The starting design was an antibody Fv that sat against a bacterial helicase, or possibly a single domain of one.

Target sequence: MGNIVYFDLETQKSAAEVGGWGNIDRMGVSVAVLYHSQKAEYEVYLEKDVDRLISDLRRADLVVGFNVLRFDYTVLAAYSVFDLSTVPTLDLMVSLEEKIKHRVGLDAVAEATCGVKKTASGMEAIQWWREGKQRQVVEYCCYDVKATRLVHEHGVRTGKVSFVSHKTFLKQSVAVDWASIGPVEHLTR

Starting design: VH: EVKLVESGGGLVKPGGSLKLSCAASGFDSDISWYSWIRQTPEKRLEWVATILIGSTQPYYPDSVKGRFTISKDNARNTLYLQMSSLRSGDTALYYCTRELGVFDDVDVWGQGTTVTVSS VL: DVLMTQTPLSLPVSLGDQASISCRSSQSLLFRRGNYVLEWYLQKPGQSPKLLIYKASNRASGVPDRFSGSGSGTDFTLKISRVEAEDLGVYYCFQALGNTSTFGSGTKLEIK

Predicted starting complex, target first:
């Protein structure tokens, strides 16, 4: 089985603080986390560790995340010229948006699918970082990575995930093709 | 249920070194903070070191920073505290703890292992 | 470092009395709206400390409802509504918000 890594990061600044969503590359990394499926371990990265984070992402056979293609990779673009879009990536938010034609948040999917409540928001993590609460940001980021992993594993196992519609307040299921999107072991490794 | 058993305490001279071990069994979460907490002869509780499982980012108070190193061997389910440049003020009963996080409610303490720093 | 000041240091009581122990931090323990990261531990003679209260007011599993925690900001209180013999020992408050962790000095609950 290839090496799947689950990825999330938290930023030092909000989109508003950097002048809008066109400036994501100015938001800065506070904490990033990988869950390495082969080791069954979380690895924590601070801003000083971002070169190592990018190296570890490049070695993965598949990166799984939630909104990583549009957001996390853009944040990381400030730290390296390497184009992370060339890394094999399954973005669960993009996959779900293509199927249901609107965006859903990780919290809506994780709670409805796995019973996992999201512990906080990215805005709260920025506030904690600013207040020097690094351990709390690390813990939160790990739980977001875990939620992403559990949603992905459920979708692979069952062929579907769920969310609660804000319009109807009812749980809805959506079929996913994530079992057919697995890690490919690179022959040049 | 997690259970923690400390070992490696003993008598050591000032300036000496000692490595404490904490054998863990029954892990229940892959997101958990582990700490060393010591109780002085005066019965004060003092935090000494913390690490998240699988993390390379430890945390220490200034009183031990640069002298103590916390680490974990996940293959052996064992937490370590490497102590060096020991002082008489480091004399204490050292507890290994699974520290309650902000987003969980699990708290576990070992029985402790005694370190005595005396000339 | 966040200083944690407990009062009183010794609290003599009769069985059946209400007991109240205070803990004051040198800075706010607010984590998020309505949520304060403060814990209370009881250490009985010859035992390791055991968690009683987390997040200022939540009882840990198996803790009797005669124990209650309250407070906000920098001022926190542990109350025991009717003291029983098994409640005797040393009580510690504790915080782990940010990059350091700090215990209070302890309050010994003992029989008059």
């Amino acid at each position: 089985m290839g090496n799947i890594v689950y990825f999330d990061l938290e930023t030092q600044k909000s989109a508003a603080e950097v002048g809008g969503w066109g400036n994501i590359d100015r938001m800065g990394v506070s904490v990033a986390v990988l869950y390495h499926s082969q080791k069954a371990e979380y690895e924590v990265y601070l801003e000083k560790d971002v070169d190592r984070l990018i190296s570890d992402l490049r070695r993965a056979d598949l990166v799984v995340g939630f909104n990583v293609l549009r957001f996390d990779y853009t944040v990381l673009a400030a730290y390296s010229v390497f184009d992370l879009s060339t890394v094999p990536t399954l973005d669960l938010m993009v996959s779900l948006e293509e199927k249901i034609k609107h965006r859903v948040g990780l919290d809506a999917v994780a709670e409805a699918t796995c019973g996992v409540k999201k512990t906080a928001s990215g805005m709260e993590a920025i506030q904690w970082w600013r207040e020097g609460k690094q351990r709390q940001v690390v813990e939160y980021c790990c739980y977001d990575v875990k939620a992403t992993r559990l949603v992905h594993e459920h979708g692979v196992r069952t062929g579907k995930v769920s969310f609660v519609s804000h319009k109807t307040f009812l749980k809805q299921s959506v079929a996913v093709d994530w079992a057919s999107i697995g890690p490919v072991e690179h022959l040049t490794r | 249920e997690v259970k923690l058993v400390e070992s490696g305490g003993g008598l050591v001279k000032p300036g000496g070194s000692l490595k404490l071990s904490c054998a863990a069994s029954g892990f229940d979460s892959d997101i958990s903070w582990y700490s060393w907490i010591r109780q002085t002869p005066e019965k004060r509780l003092e935090w000494v070191a913390t690490i998240l499982i699988g993390s390379t980012q430890p945390y220490y108070p200034d009183s031990v920073k640069g002298r103590f190193t916390i680490s974990k061997d996940n293959a052996r389910n064992t937490l370590y505290l490497q102590m060096s440049s020991l002082r008489s003020g480091d004399t204490a009963l050292y507890y290994c703890t699974r520290e309650l996080g902000v987003f969980d409610d699990v708290d576990v303490w070992g029985q402790g292992t005694t370190v005595t720093v005396s000339s | 470092d966040v200083l944690m000041t407990q009062t009183p240091l010794s609290l003599p009581v009769s069985l059946g009395d209400q007991a109240s122990i205070s803990c004051r931090s040198s800075q706010s323990l607010l984590f998020r709206r309505g949520n304060y990261v403060l814990e209370w531990y009881l250490q009985k003679p010859g035992q390791s400390p055991k968690l009683l209260i987390y997040k200022a007011s939540n009882r840990a599993s198996g803790v009797p409802d005669r124990f209650s925690g309250s407070g906000s900001g920098t001022d926190f209180t542990l109350k025991i509504s009717r003291v029983e013999a098994e409640d005797l020992g040393v009580y510690y408050c504790f915080q782990a918000l940010g990059n350091t962790s700090t215990f209070g000095s302890g309050t010994k609950l003992e029989i008059k």

All structures and binding changes here were predicted by computation, and none was confirmed by measurement. Binder residues are marked VH or VL and numbered sequentially along each chain; unmarked residues are the target's.

The Fv gathered around the target helix bearing Q134 through R149. VH D30 formed salt bridges with K146 and R149, and VH I31 lay against Y42, C142, Y143 and K146. VH W33 covered R135, V138 and E139, while VH F103 nestled among T119, W128, E139, Y140 and Y143. The third VL loop held R135 and Q136, largely through its backbone, and VL R32 paired with E124.

Modeling suggested that, upon swapping N to D at VL position 99, the binder lost affinity. The asparagine had rested on Q134 and hydrogen-bonded to its backbone. Aspartate did the same and also reached the backbone of R135, so the contacts did not explain the loss. The starting design remained the running best.

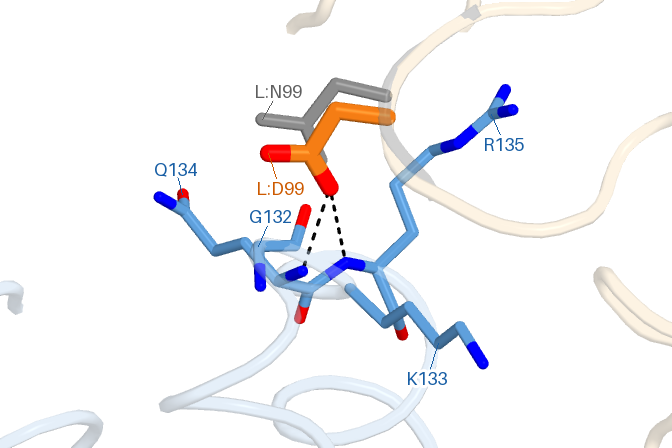
N to D at VL position 99, with the old side chain gray, the new one orange, and target residues G132, K133, Q134 and R135 blue. These views use one predicted model apiece and draw its polar contacts as dashes; the text follows the consensus of the predictions, so the two can differ.

Swapping S to M at VH position 29 together with A to T at VL position 96 was predicted to make binding worse. The serine had only grazed K146, and methionine found no lasting partner. VL T96 kept the backbone hydrogen bond to R135 but lost the one to Q136, and VH V102 and VL G98 also lost contacts with Q136. The branched threonine may have crowded this spot, though neither swap was tested alone.

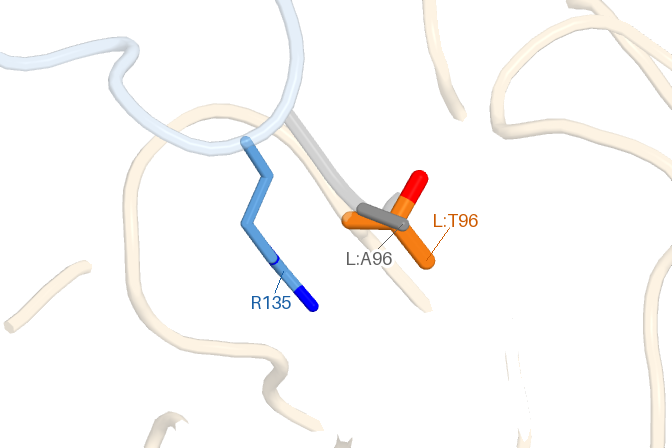
A to T at VL position 96, beside target R135.

Given G to F at VH position 101, the binder was expected to bind less well. Glycine had brushed E139, whereas the ring lay on R135 and Q136. However, neighbouring VH V102 lost its backbone hydrogen bond to E139, and VH N74 its bond to E41. Making room for the ring probably cost more than the new packing returned.

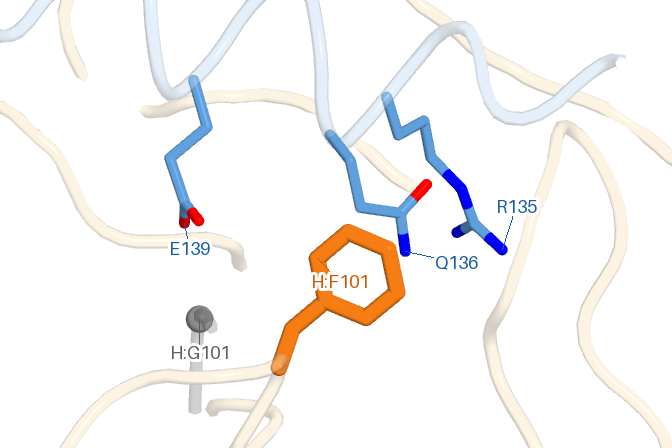
G to F at VH position 101, with target R135, Q136 and E139.

The mutant bearing F to Y at VH position 103 was predicted to hold the target less tightly than the running best. Phenylalanine had been surrounded by residues including the aromatic W128, Y140 and Y143; tyrosine kept only a glancing contact with E139. The added hydroxyl may not have fitted, leaving a bulky ring to be accommodated elsewhere.

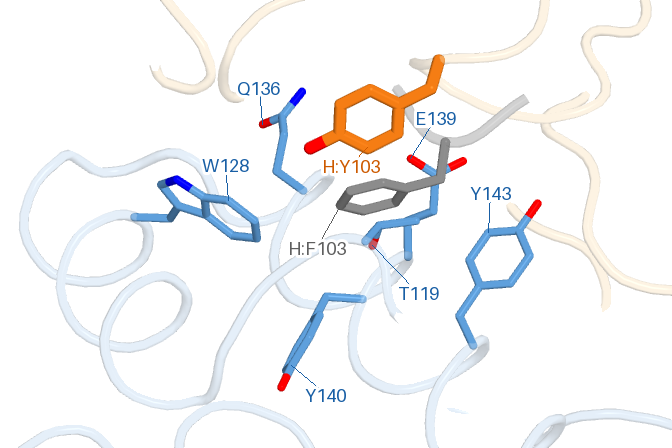
F to Y at VH position 103, with target T119, W128, Q136, E139, Y140 and Y143.

When F to S at VH position 103 was introduced, computed binding was essentially unchanged, and the swap was not kept. Serine held none of the ring's contacts, but VH E99 gained a salt bridge with R135 and VH S55 settled on Y42. A small residue may have allowed a compensating shift that tyrosine did not. Despite its extensive packing, the phenylalanine appeared dispensable.

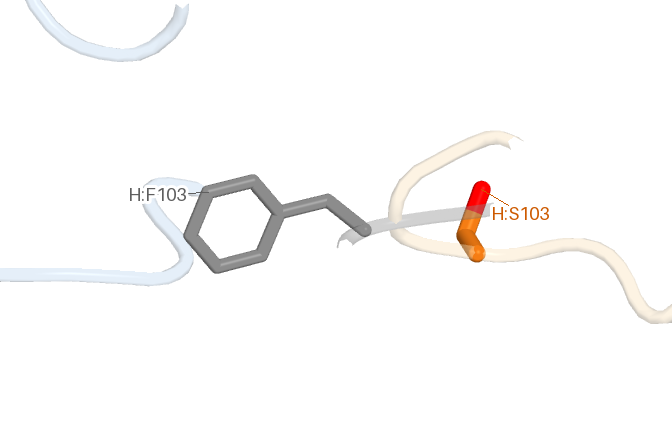
F to S at VH position 103, with the old binder laid onto the new pose and no target residue near enough to draw.

With I to L at VH position 31 and G to P at VL position 98, the modelled interaction was strongly disfavoured. Leucine preserved the isoleucine's packing and added a backbone hydrogen bond to Y143. Proline leaned on K133 but lost the glycine's backbone bonds to R135 and Q136. Having no amide hydrogen and little flexibility, proline was the likelier cause, although the paired swaps left that unproven.

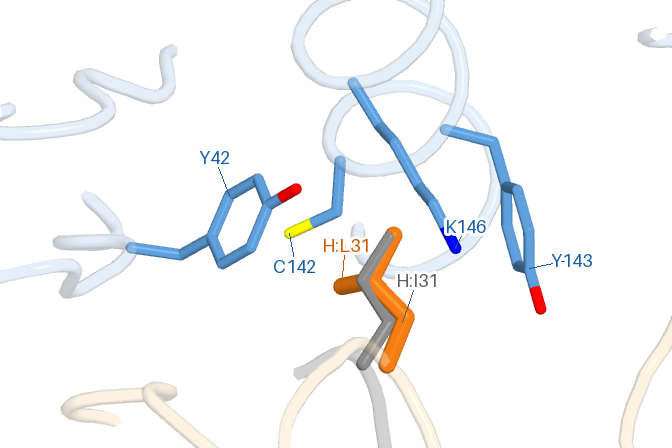
I to L at VH position 31, among target Y42, C142, Y143 and K146.

Modeling indicated that D to Q at VH position 30, combined with S to V at VH position 55, lowered affinity. Aspartate had bonded to Y42 and paired with K146 and R149, while neutral glutamine merely skimmed K146. Valine packed against V44, which serine had hardly reached. The lost charge pairing plausibly outweighed this hydrophobic gain.

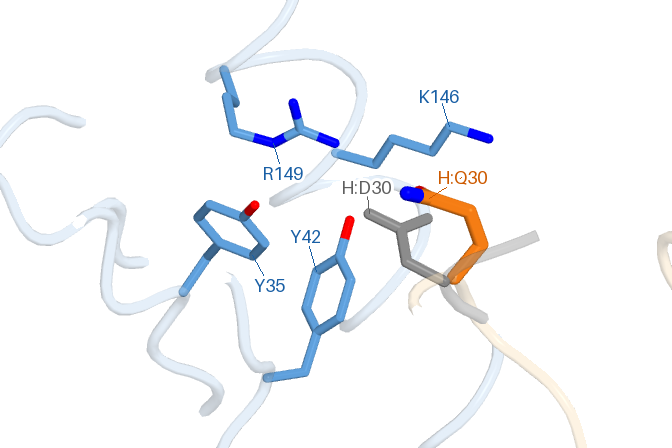
D to Q at VH position 30, with target Y35, Y42, K146 and R149.

The swap of Y to A at VH position 59 made predicted binding worse. Tyrosine had hydrogen-bonded to Q134 and lain across Q134 and R135; alanine reached neither. Although new contacts formed elsewhere, VL A96, VL G98 and VL T100 all lost backbone bonds to R135, suggesting that the ring helped position this arginine for VL.

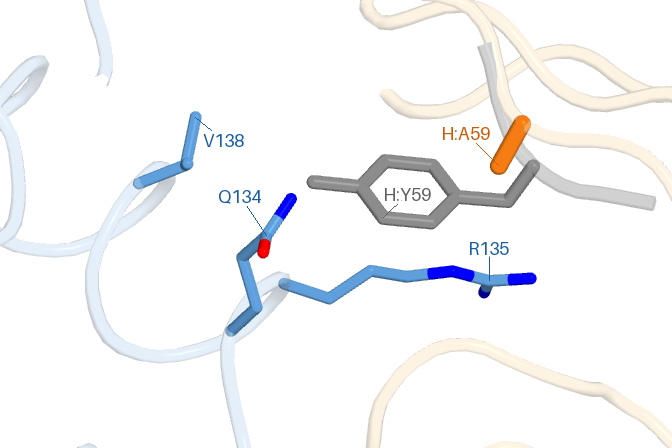
Y to A at VH position 59, with target Q134, R135 and V138.

Given F to L at VL position 31, the binder was expected to bind better, and this mutant became the running best. Leucine, like phenylalanine, rested against W128 and Q136 and made a backbone hydrogen bond to W128. The unchanged contacts offered no explanation, though a smaller hydrophobic side chain may have fitted more comfortably.

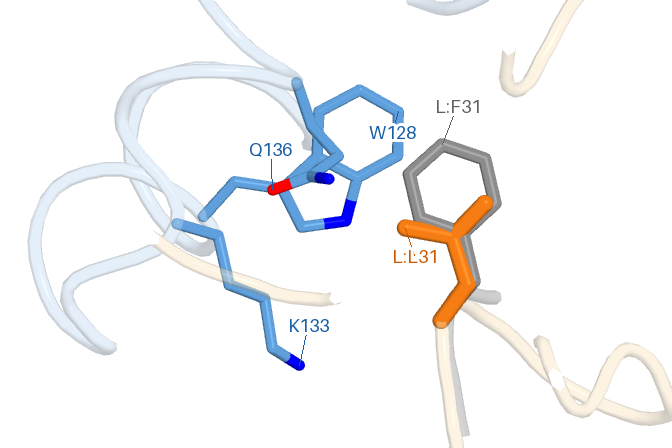
F to L at VL position 31, with target W128, K133 and Q136.

The mutant adding D to G at VH position 104 and A to V at VL position 96 was predicted to bind worse than the running best. Glycine removed a negative charge that had sat close to E139, ordinarily a relief. Yet valine lost the alanine's backbone bond to R135, and VH F103 lost its packing with W128 and Y140 and its bond to E139. A loosened VH loop or a crowded VL loop could have been responsible.

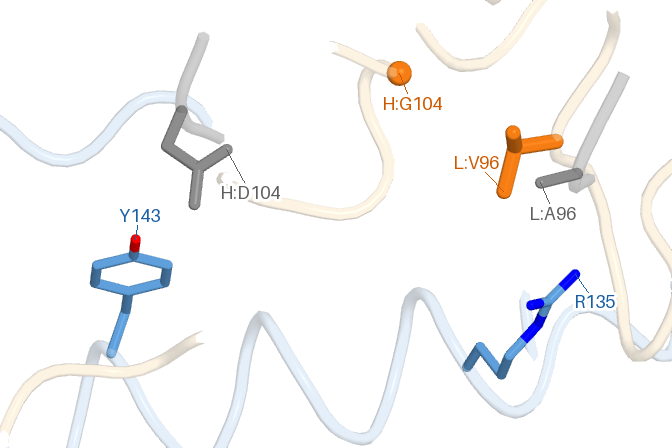
A to V at VL position 96 and D to G at VH position 104, with target R135 and Y143.

When A to E at VL position 96 was introduced alone into the running best, computed binding weakened. Glutamate kept the backbone bond to R135 without forming a salt bridge, and lost the bond to Q136. VL N99 gained bonds to the target backbone, but VH F103 came away from T119 and W128. Every mutant with a larger residue at VL position 96 had fared worse, which suggested limited room.

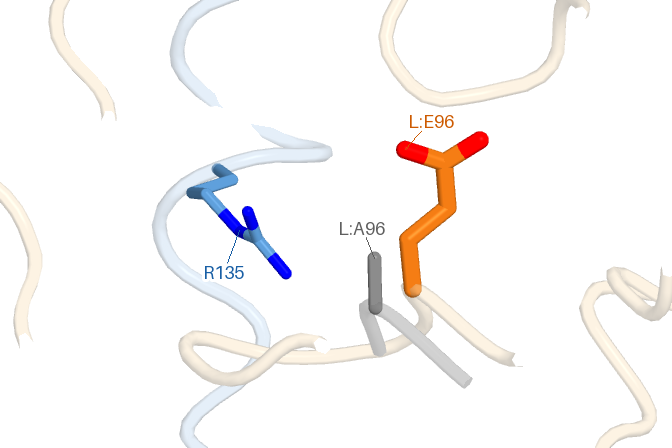
A to E at VL position 96, beside target R135.

With W to E at VH position 33 and Y to Q at VH position 59, the predicted interaction was heavily disfavoured. Both rings had pressed on R135, with tryptophan also bonding to E139 and tyrosine to Q134. The mutant could not be placed reliably on the target, so its contacts were unknown. Stripping aromatic surface while putting an acid near E139 was a plausible cause.

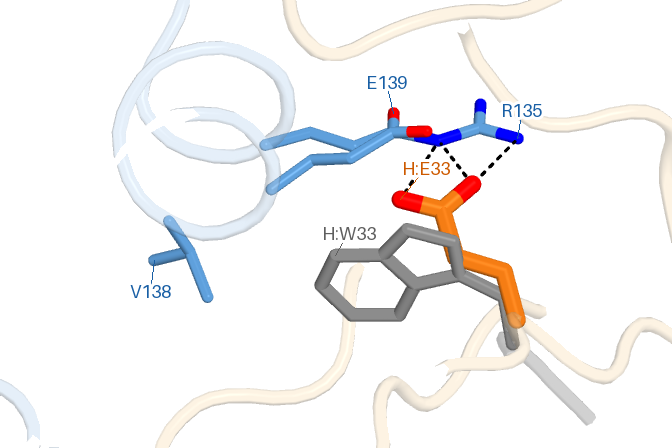
W to E at VH position 33, with target R135, V138 and E139.

Modeling suggested that the binder retained its affinity upon swapping T to Y at VL position 100. The threonine's backbone bond to R135 gave way to a faint touch, while VH T50 bonded to R135 and VH S55 engaged Y42. These changes may have cancelled, and the running best stood.

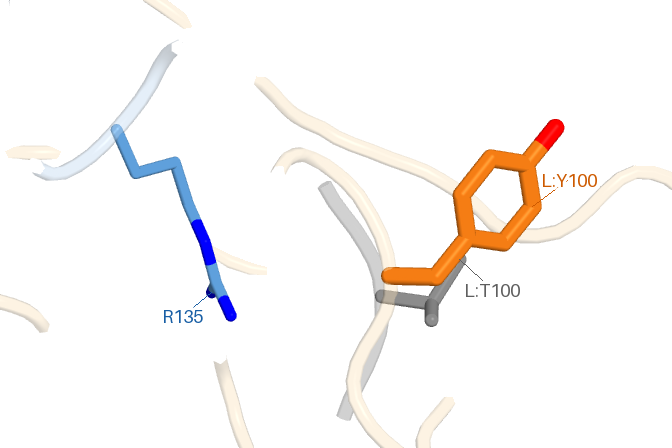
T to Y at VL position 100, beside target R135.

Swapping G to R at VH position 54 and Q to F at VH position 57 was predicted to improve binding, and both were kept. Glycine had scarcely met Y42 and E43; arginine lay against Y42 and joined it backbone to backbone, with no salt bridge. Phenylalanine extended the glutamine's contact with L46 to V44. VH S55 also bonded to the Y42 backbone, though VH W33 stopped packing against E139. Fuller engagement of this target strand probably explained the gain, but neither swap could be credited alone.

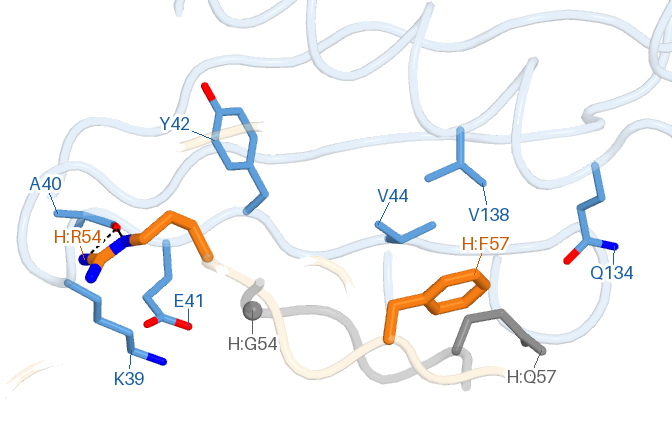
G to R at VH position 54 and Q to F at VH position 57, with target residues including K39, A40, E41, Y42 and V44.

That mutant was the best design overall, carrying VL L31, VH R54 and VH F57. It was predicted to bind better than the start, with a confidently modelled interface.

Final design: VH: EVKLVESGGGLVKPGGSLKLSCAASGFDSDISWYSWIRQTPEKRLEWVATILIRSTFPYYPDSVKGRFTISKDNARNTLYLQMSSLRSGDTALYYCTRELGVFDDVDVWGQGTTVTVSS VL: DVLMTQTPLSLPVSLGDQASISCRSSQSLLLRRGNYVLEWYLQKPGQSPKLLIYKASNRASGVPDRFSGSGSGTDFTLKISRVEAEDLGVYYCFQALGNTSTFGSGTKLEIK

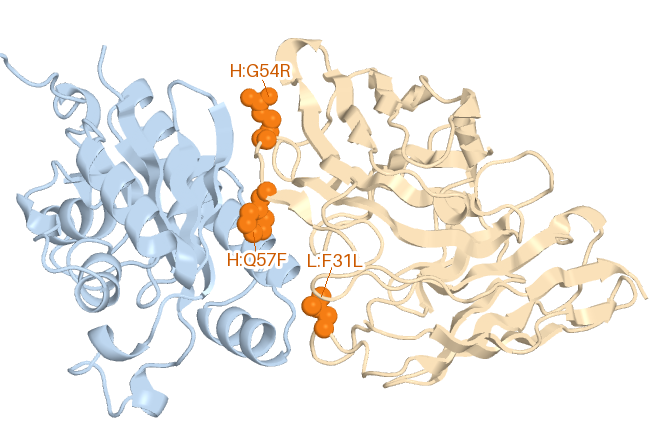
The whole final complex, with the target pale blue, the binder pale orange, and side chains that differ from the start as orange spheres.

Taken together, the predictions favoured a binder that gripped both the helix and the nearby strand. Along the helix, they favoured an acid at VH position 30 facing K146 and R149, a hydrophobic residue at VH position 31, and aromatics at VH positions 33 and 59 around R135. Leucine was preferred to phenylalanine at VL position 31, against W128. On the strand side, they favoured VH R54 at Y42 together with VH F57 over V44 and L46. Of these preferences, only those at VH position 59 and VL position 31 rested on single swaps.

The predictions also favoured keeping VL positions 96 and 98 small, with their backbones free to bond to Q136, and keeping asparagine over aspartate at VL position 99. VH position 103 accepted phenylalanine or serine. The changes to avoid were tyrosine there, phenylalanine at VH position 101, loss of the rings around R135, and probably bulk or proline where the VL backbone met the helix.